User: The target is a FeoA family protein from Chromatiaceae.

Target sequence: MSQTSDPLRLTDLPDDTPARLAEILGGRQLTRRLLALGLRQGSPLCIVQRRGKGLVLASGELRIAIGTGIAEKLWVIPESDQAAFAMQERSGDEAA

Starting minibinder sequence: SPLIKLTNPIVYIKPLGGKVSKKTVRKIRKDILKHTKRLRKKGIKVTKEELFLDIHEIIENHLGPINIQFNISDDGKIIRIKIEE

The two are predicted to dock like this:
């Protein structure tokens, strides 16, 4: 089994589920705009509230409101699955 | 989320696209400060997320639908807002 889950759309991520931003499907301009909001490939995030046509994300101490147009272009990998898998690999059997 | 202790916060607002005038930013800041003062004087306690939603609504009343980033210091003294157009 691979060590990563397949990415899923941010809009399909369950609320309060830690994840990492895996892909941005909107070209260089969208990528730069998200960086200005504190989001880049690899950023931690979770959805802390849904509202109308948008999402409120937590990324560390930051809170970010984005609309569905941007959210539909973001793909994420749930971090709890990656963290659980990584902890199993680091259980001390491999510590040296 | 824990209730925050509101003080007289310093509010920093950074428009990222350059389309929001400095005059409009000053109006938004004034409204945010008025709101936090009202909460404090009435003893109304809020979580960080409740305050964020209040601030988002204040900004949208000025600008229409908008994306923002919000951060508040643990002591409630500094509020930082980035507005993405």

All structures and binding outcomes here are computational predictions, and none has been measured.

What does Leu53Met + Glu84Arg do to the starting binder?

Expert: Predicted binding is weaker. In the starting design, Leu53 on the binder's second helix rests against target Gln49 and Arg51, and Glu84 on its third strand lies against target Leu37. The variant has no reliable bound arrangement, so its contacts are unknown and neither substitution can be blamed alone.

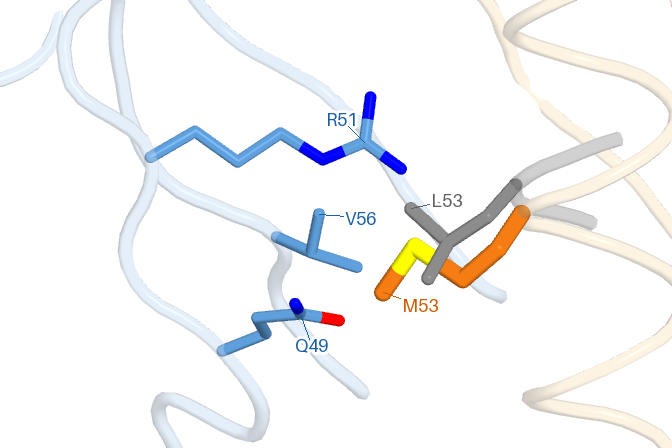
Leu53Met near target Gln49, Arg51 and Val56, with the old side chain gray, the new one orange and target residues blue. Throughout, dashed lines are the polar contacts of just the one model drawn; a bond that most other predictions lack is treated as absent in the text.

User: What about Lys48Tyr + Lys82Trp?

Expert: This design is less likely to bind than the start, by the model. Binder Lys48 sits near the like-charged target Arg63, while Lys82 only grazes target Ala36. Removing a repulsion might seem helpful, but with both aromatic residues the binder cannot be placed with confidence, and the cause is unclear.

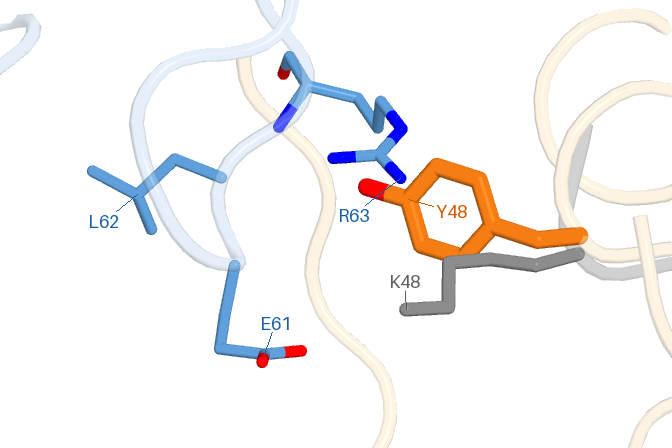
Lys48Tyr, overlaid on the earlier design's pose, near target Glu61, Leu62 and Arg63.

User: And Lys48Ala + His56Asn?

Expert: Computed binding goes down, so the start remains the best design so far. His56, on the binder's second helix, leans on target Ala65. A smaller asparagine may give up that packing, outweighing any relief from removing the charge of Lys48, but there is no dependable pose to check this against.

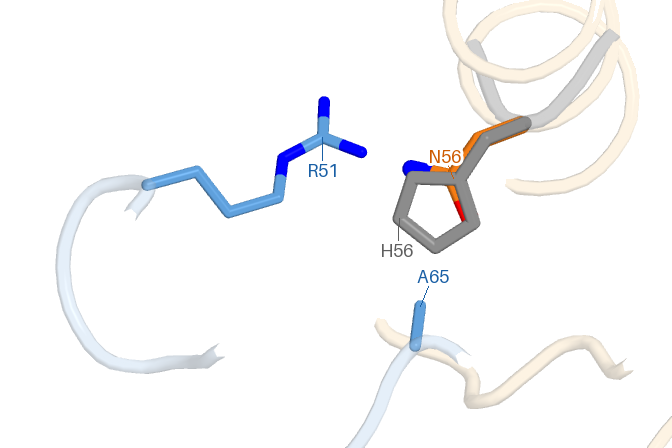
His56Asn, overlaid on the earlier design's pose, near target Arg51 and Ala65.

User: How does Phe52Ile + Glu84Ala fare?

Expert: Predicted binding is far stronger. On the binder's second helix, Phe52 contacts target Val56, Arg63, Ile64 and Ala65, whereas isoleucine touches just Val56 and Arg63. Binder Ala84 keeps the contact with target Leu37 and adds Arg33. Elsewhere, binder Glu49, Leu53 and His56 gain contacts with target Gln49, Gly54 and Ile66, respectively, and Lys48 is no longer close to target Arg63.

The smaller isoleucine may let the helix settle better, and alanine may suit the nonpolar Leu37 better than a charged glutamate does, though their shares cannot be separated. Both carry forward in the best design so far.

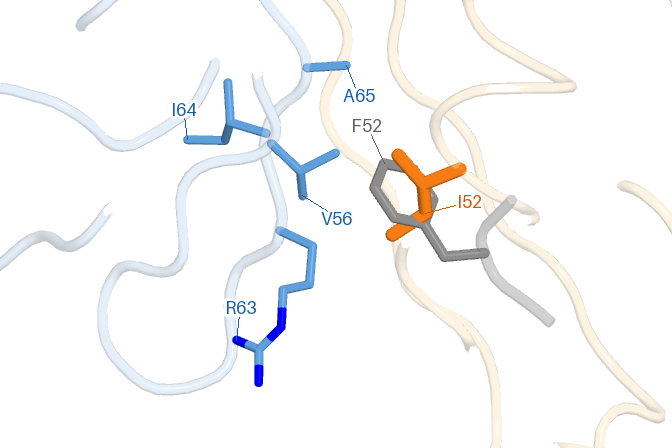
Phe52Ile beside target Val56, Arg63, Ile64 and Ala65.

User: On that background, what does Leu53Ser + Ala84Met do?

Expert: It is predicted to be neutral and is not kept. Serine gives up most of the packing of Leu53 against target Gln49, Arg51, Gly54 and Val56, while Met84 still meets target Arg33 and Leu37. Binder His56 gains a hydrogen bond to target Arg51, and Asn67 one to the backbone of target Gly67, which may offset the lost packing.

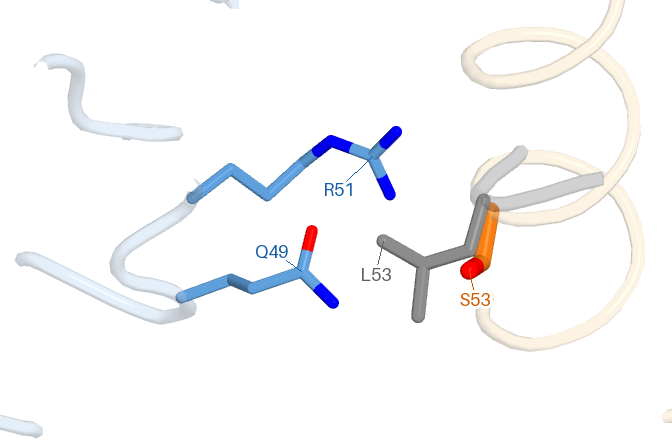
Leu53Ser near target Gln49 and Arg51, with the old binder overlaid on the new pose.

User: What happens with Glu50Thr + Gln69Ile?

Expert: Computed binding goes down sharply. Gln69, on the binder's second strand, hydrogen-bonds to the backbone of target Leu37 and nestles against Leu37, Leu62 and Ile64. Isoleucine has no amide for that bond and retains only the packing with Leu37. Binder position 50 hardly reaches the target in either form, so Gln69Ile is the likelier cause.

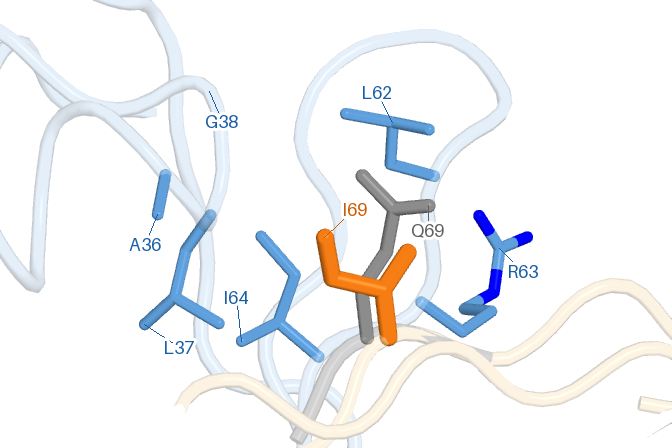
Gln69Ile among target Leu37, Leu62 and Ile64.

User: And Ile68Arg + Ala84Thr?

Expert: The pair is predicted to be deleterious. Binder residue 68 keeps its backbone hydrogen bond with target Ala65, but Thr84 touches only target Leu37, losing Arg33. Binder Leu16 and His56 also lose their contacts with target Ala36 and Ile66, respectively. New contacts from binder Glu49 and Leu53 apparently do not make up for this.

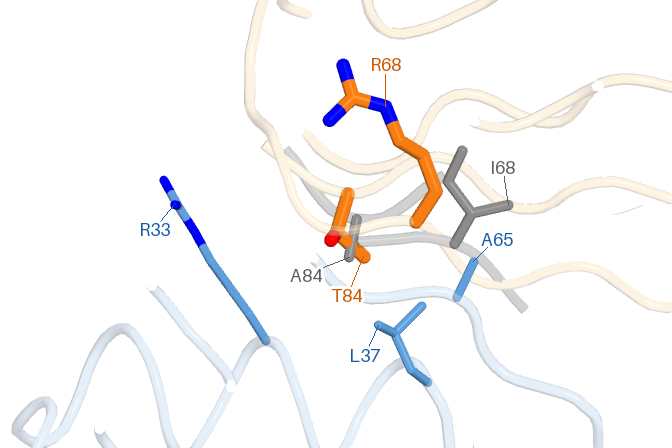
Ile68Arg + Ala84Thr with target Arg33, Leu37 and Ala65.

User: What is the outcome of Glu49Lys + Ile66Leu?

Expert: By the model, this design is far less likely to bind. Binder Glu49 forms a salt bridge with target Arg63 and lies against Val48 and Gln49, whereas binder Ile66 only brushes target Ala65. No trustworthy pose emerges, but lysine would turn a charge attraction into a repulsion, a plausible reason for the loss.

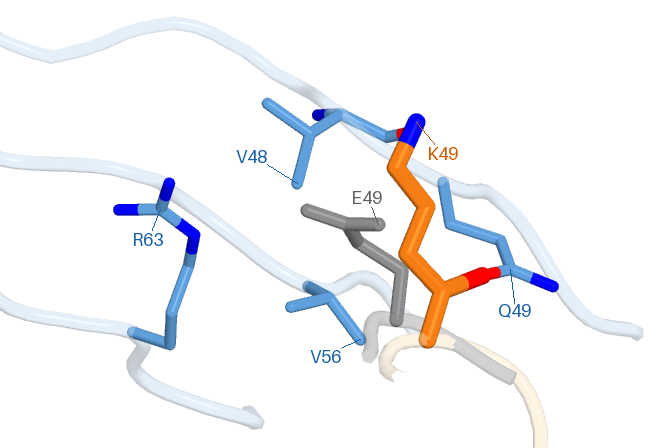
Glu49Lys near target Val48, Gln49, Val56 and Arg63.

User: How about Phe70Leu + Glu85Gln?

Expert: Predicted binding is about the same, and neither substitution is kept. Leu70 loses the ring's contact with target Ala65 but preserves the backbone hydrogen bond with target Arg63, suggesting that strand pairing matters more here than an aromatic ring. Binder residue 85 just skims target Arg33 either way.

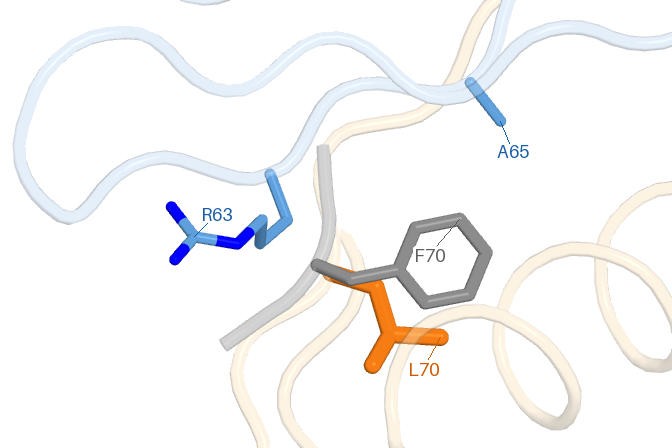
Phe70Leu beside target Arg63 and Ala65.

User: What does Glu49Pro + Leu53Glu give?

Expert: Predicted binding is much weaker. Pro49 makes no lasting target contact, so the salt bridge to target Arg63 is gone, and proline can also disturb a helix. Glu53 scarcely reaches target Gln49 and Arg51, where leucine packs. Target Arg51 trades a salt bridge with binder Asp54 for one with Glu60, which does not rescue the design.

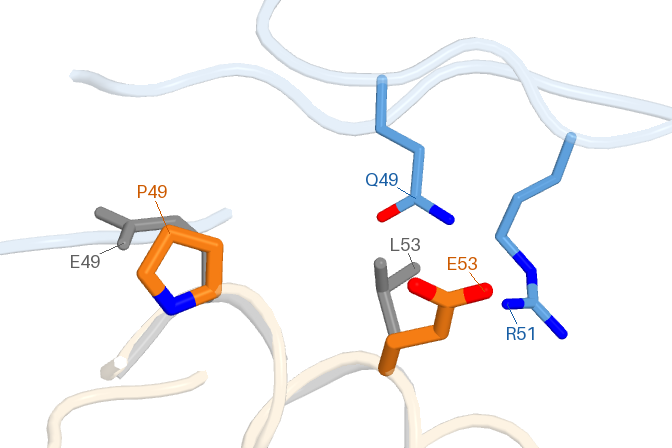
Glu49Pro + Leu53Glu near target Gln49 and Arg51, with the old binder overlaid on the new pose.

User: And Ile68Arg + Glu85Pro?

Expert: This is predicted to be strongly deleterious. Arg68 keeps the backbone bond with target Ala65, and residue 85 stays at the fringe of target Arg33. However, binder His56 loses target Ile66, and Gln69 loses its hydrogen bond to target Leu37. Both designs containing Arg68 fare worse and shift the helix contacts similarly, which casts suspicion on arginine without isolating it.

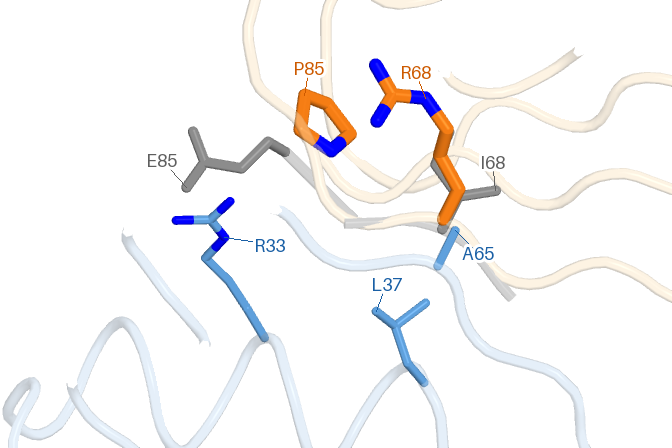
Ile68Arg + Glu85Pro with target Arg33, Leu37 and Ala65.

User: What about Leu16Met + Glu49Leu?

Expert: Computed binding goes down steeply. Leu49 still lies against target Val48 and Gln49 but cannot form the salt bridge with Arg63, and binder Lys48 again sits near that positive charge. Met16 loosens the loop's contact with target Ala36, and binder Ile52 and Leu53 lose some packing. The result suggests that position 49 needs its charge as well as its bulk.

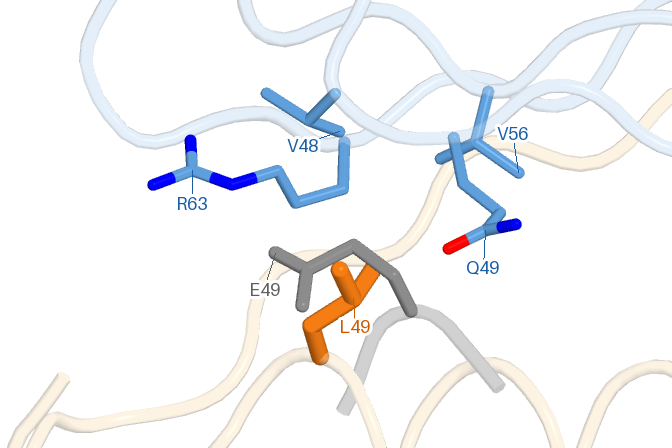
Glu49Leu near target Val48, Gln49, Val56 and Arg63.

User: How does His56Tyr + Glu57Asp compare?

Expert: It is about as likely to bind as the best design so far, by the model, and is not adopted. Tyr56 retains contact with target Ala65 and Ile66, adds Gly54 and hydrogen-bonds to the backbone of Gly67. Asp57 preserves the salt bridge with target Arg51. The extra contacts bring no net predicted gain.

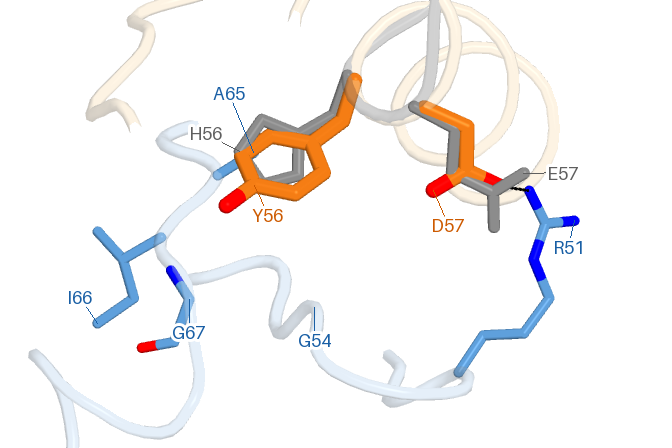
His56Tyr + Glu57Asp with target Arg51, Gly54, Ala65, Ile66 and Gly67.

User: What happens with Leu16Asp + Leu53Trp?

Expert: Predicted binding is far weaker, and the binder finds no convincing placement. Aspartate puts a charge where Leu16 meets the nonpolar target Ala36. Tryptophan may be too large for the space Leu53 fills among target Gln49, Arg51, Gly54 and Val56. Either could be responsible.

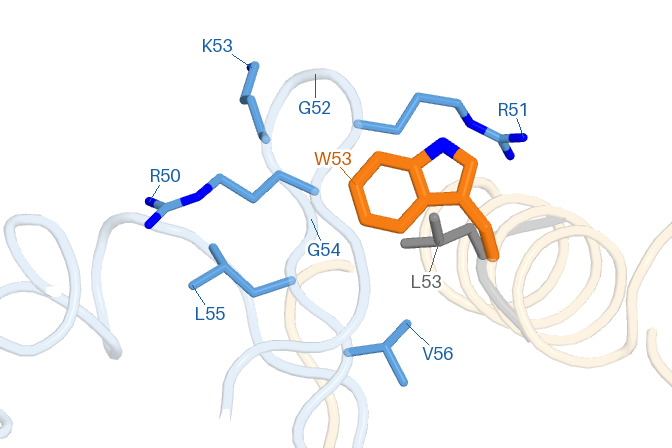
Leu53Trp, overlaid on the earlier design's pose, near target Arg51, Gly54 and Val56.

User: And Leu53Tyr + Asn67Trp?

Expert: The model makes this design much less likely to bind. Binder Asn67 sits against target Ile66 and Ile70, and both it and Leu53 give way to large aromatic residues. Crowding is a reasonable guess, particularly as position 53 tolerates a small serine, but the pose is too uncertain to confirm it.

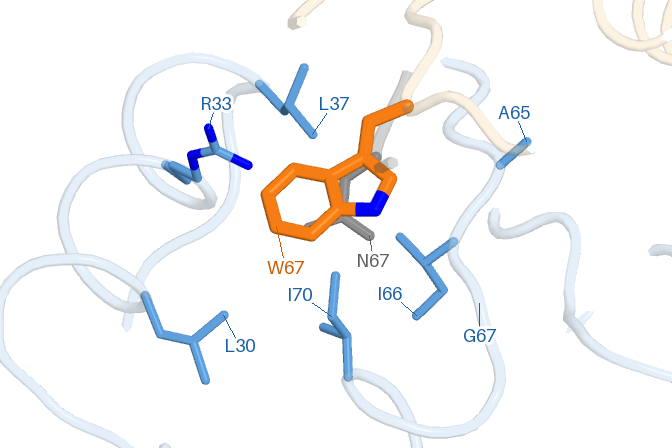
Asn67Trp near target Leu30, Arg33, Leu37, Ile66 and Ile70.

User: What does Ile66Thr + Lys82Tyr do?

Expert: Computed binding holds about level, and the pair is not carried forward. Before and after, binder residues 66 and 82 only graze target Ala65 and Leu37, respectively. Binder Gln69 loses its hydrogen bond to target Leu37 here too, so that bond alone probably does not explain the earlier large drops.

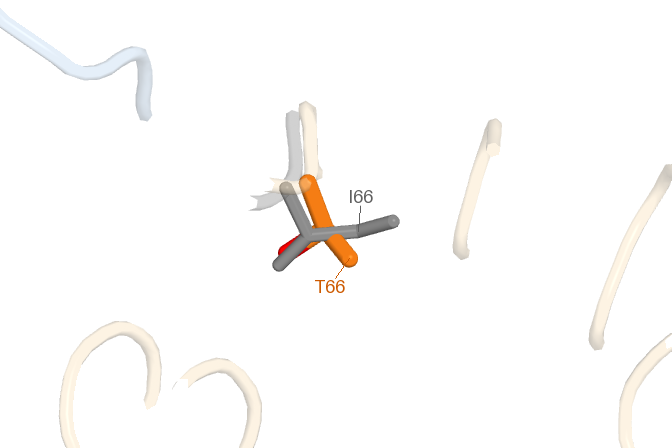
Ile66Thr, with no target residue close enough to be drawn.

User: How about Ile66Val + Phe70Val?

Expert: The pair is predicted to be beneficial, and both join the best design so far. Val66 remains at the edge of target Ala65. Val70 loses the ring's contact with that alanine but keeps the backbone bond with target Arg63, and binder Glu85 gains a backbone hydrogen bond to target Arg33. Valine favors strands and may steady the pairing at position 70, though neither substitution is tested alone.

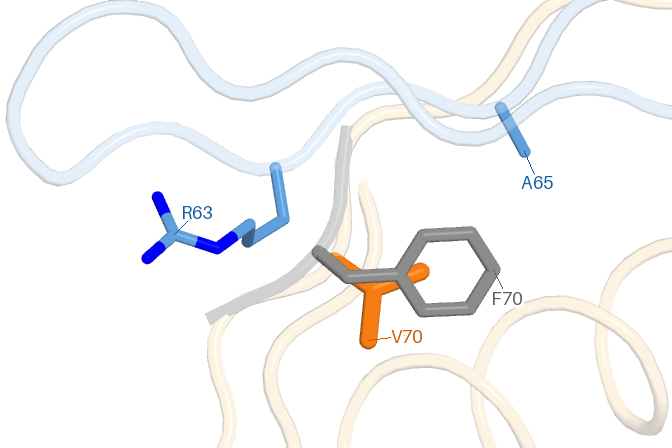
Phe70Val beside target Arg63 and Ala65.

User: From there, what does Glu57Asp + Val70Glu give?

Expert: Predicted binding is much weaker. The contacts do not explain it, since Asp57 keeps the salt bridge with target Arg51 and Glu70 keeps the backbone bond with target Arg63. Because Glu57Asp also appears in a neutral design, suspicion falls on Glu70, which is charged and less suited to a strand than valine.

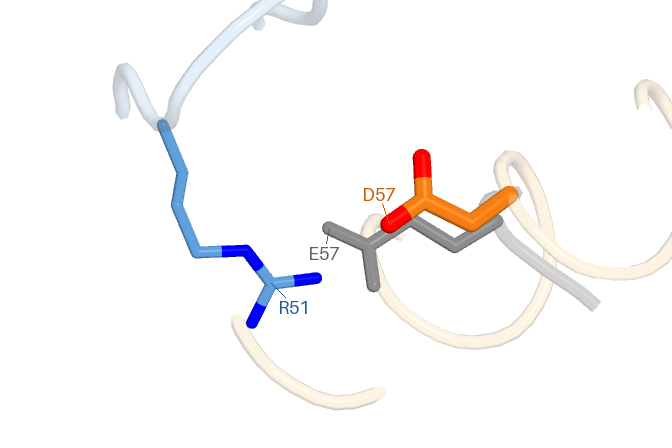
Glu57Asp beside target Arg51.

User: And Thr47Asp + Gln69Phe?

Expert: Computed binding goes down a long way. Phe69 touches target Leu62, giving up glutamine's packing against target Leu37 and Ile64 and its hydrogen bond to the Leu37 backbone. Binder residue 47 stays marginal to target Gln49, so position 69 is the likelier cause. New polar contacts from binder Glu50 to target Gln49 and Arg51 do not compensate.

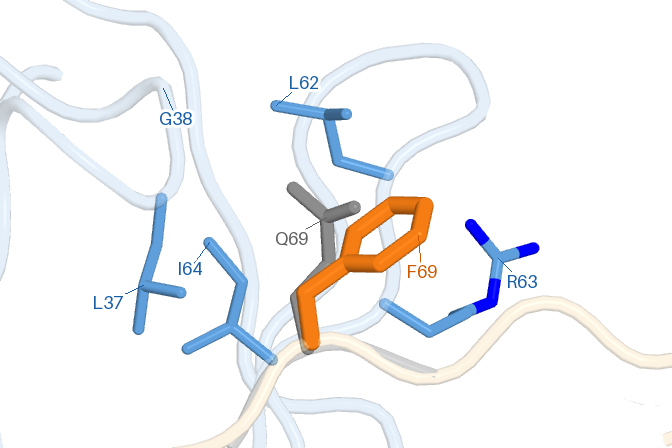
Gln69Phe among target Leu37, Leu62 and Ile64.

User: Which design is best overall, and what does this target want from a binder?

Expert: The best carries Phe52Ile + Ile66Val + Phe70Val + Glu84Ala, and its predicted binding is far stronger than that of the start.

Its sequence is: SPLIKLTNPIVYIKPLGGKVSKKTVRKIRKDILKHTKRLRKKGIKVTKEELILDIHEIIENHLGPVNIQVNISDDGKIIRIKIAE

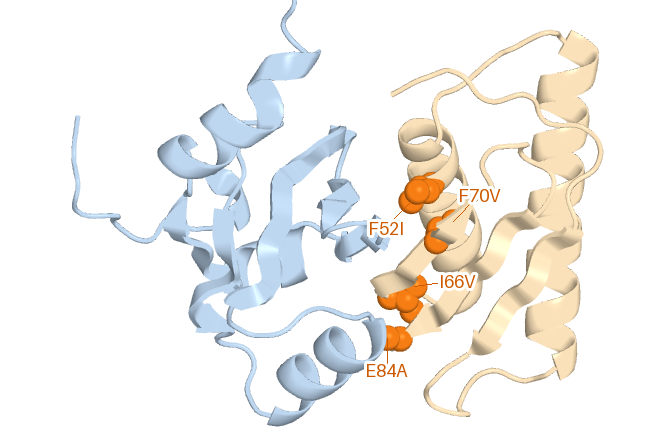
The final complex, with the target pale blue, the binder pale orange and side chains that differ from the start as orange spheres.

The predictions favor a binder strand whose backbone at positions 68 and 70 pairs with target Ala65 and Arg63. Isoleucine and valine suit these positions, while designs with Arg68 or Glu70 fare worse. Between them, Gln69 fits against target Leu37 and Ile64 and appears preferable to isoleucine or phenylalanine.

Along the binder's second helix, they favor Glu49 opposite target Arg63, with Asp54 and Glu57 offering further negative charge to target Arg51. Medium aliphatic side chains, Ile52 and Leu53, cover the area around target Val56, and histidine or tyrosine at 56 meets target Ala65 and Ile66. Against the target's helix, binder Leu16 covers Ala36, and alanine or methionine at binder position 84 lies against Arg33 and Leu37.

Because the substitutions come in pairs, these individual preferences are inferences. The predictions argue most consistently against removing the acid at binder position 49, placing large aromatics at 53, replacing Gln69 with a hydrophobic residue, or adding charge at 68 or 70.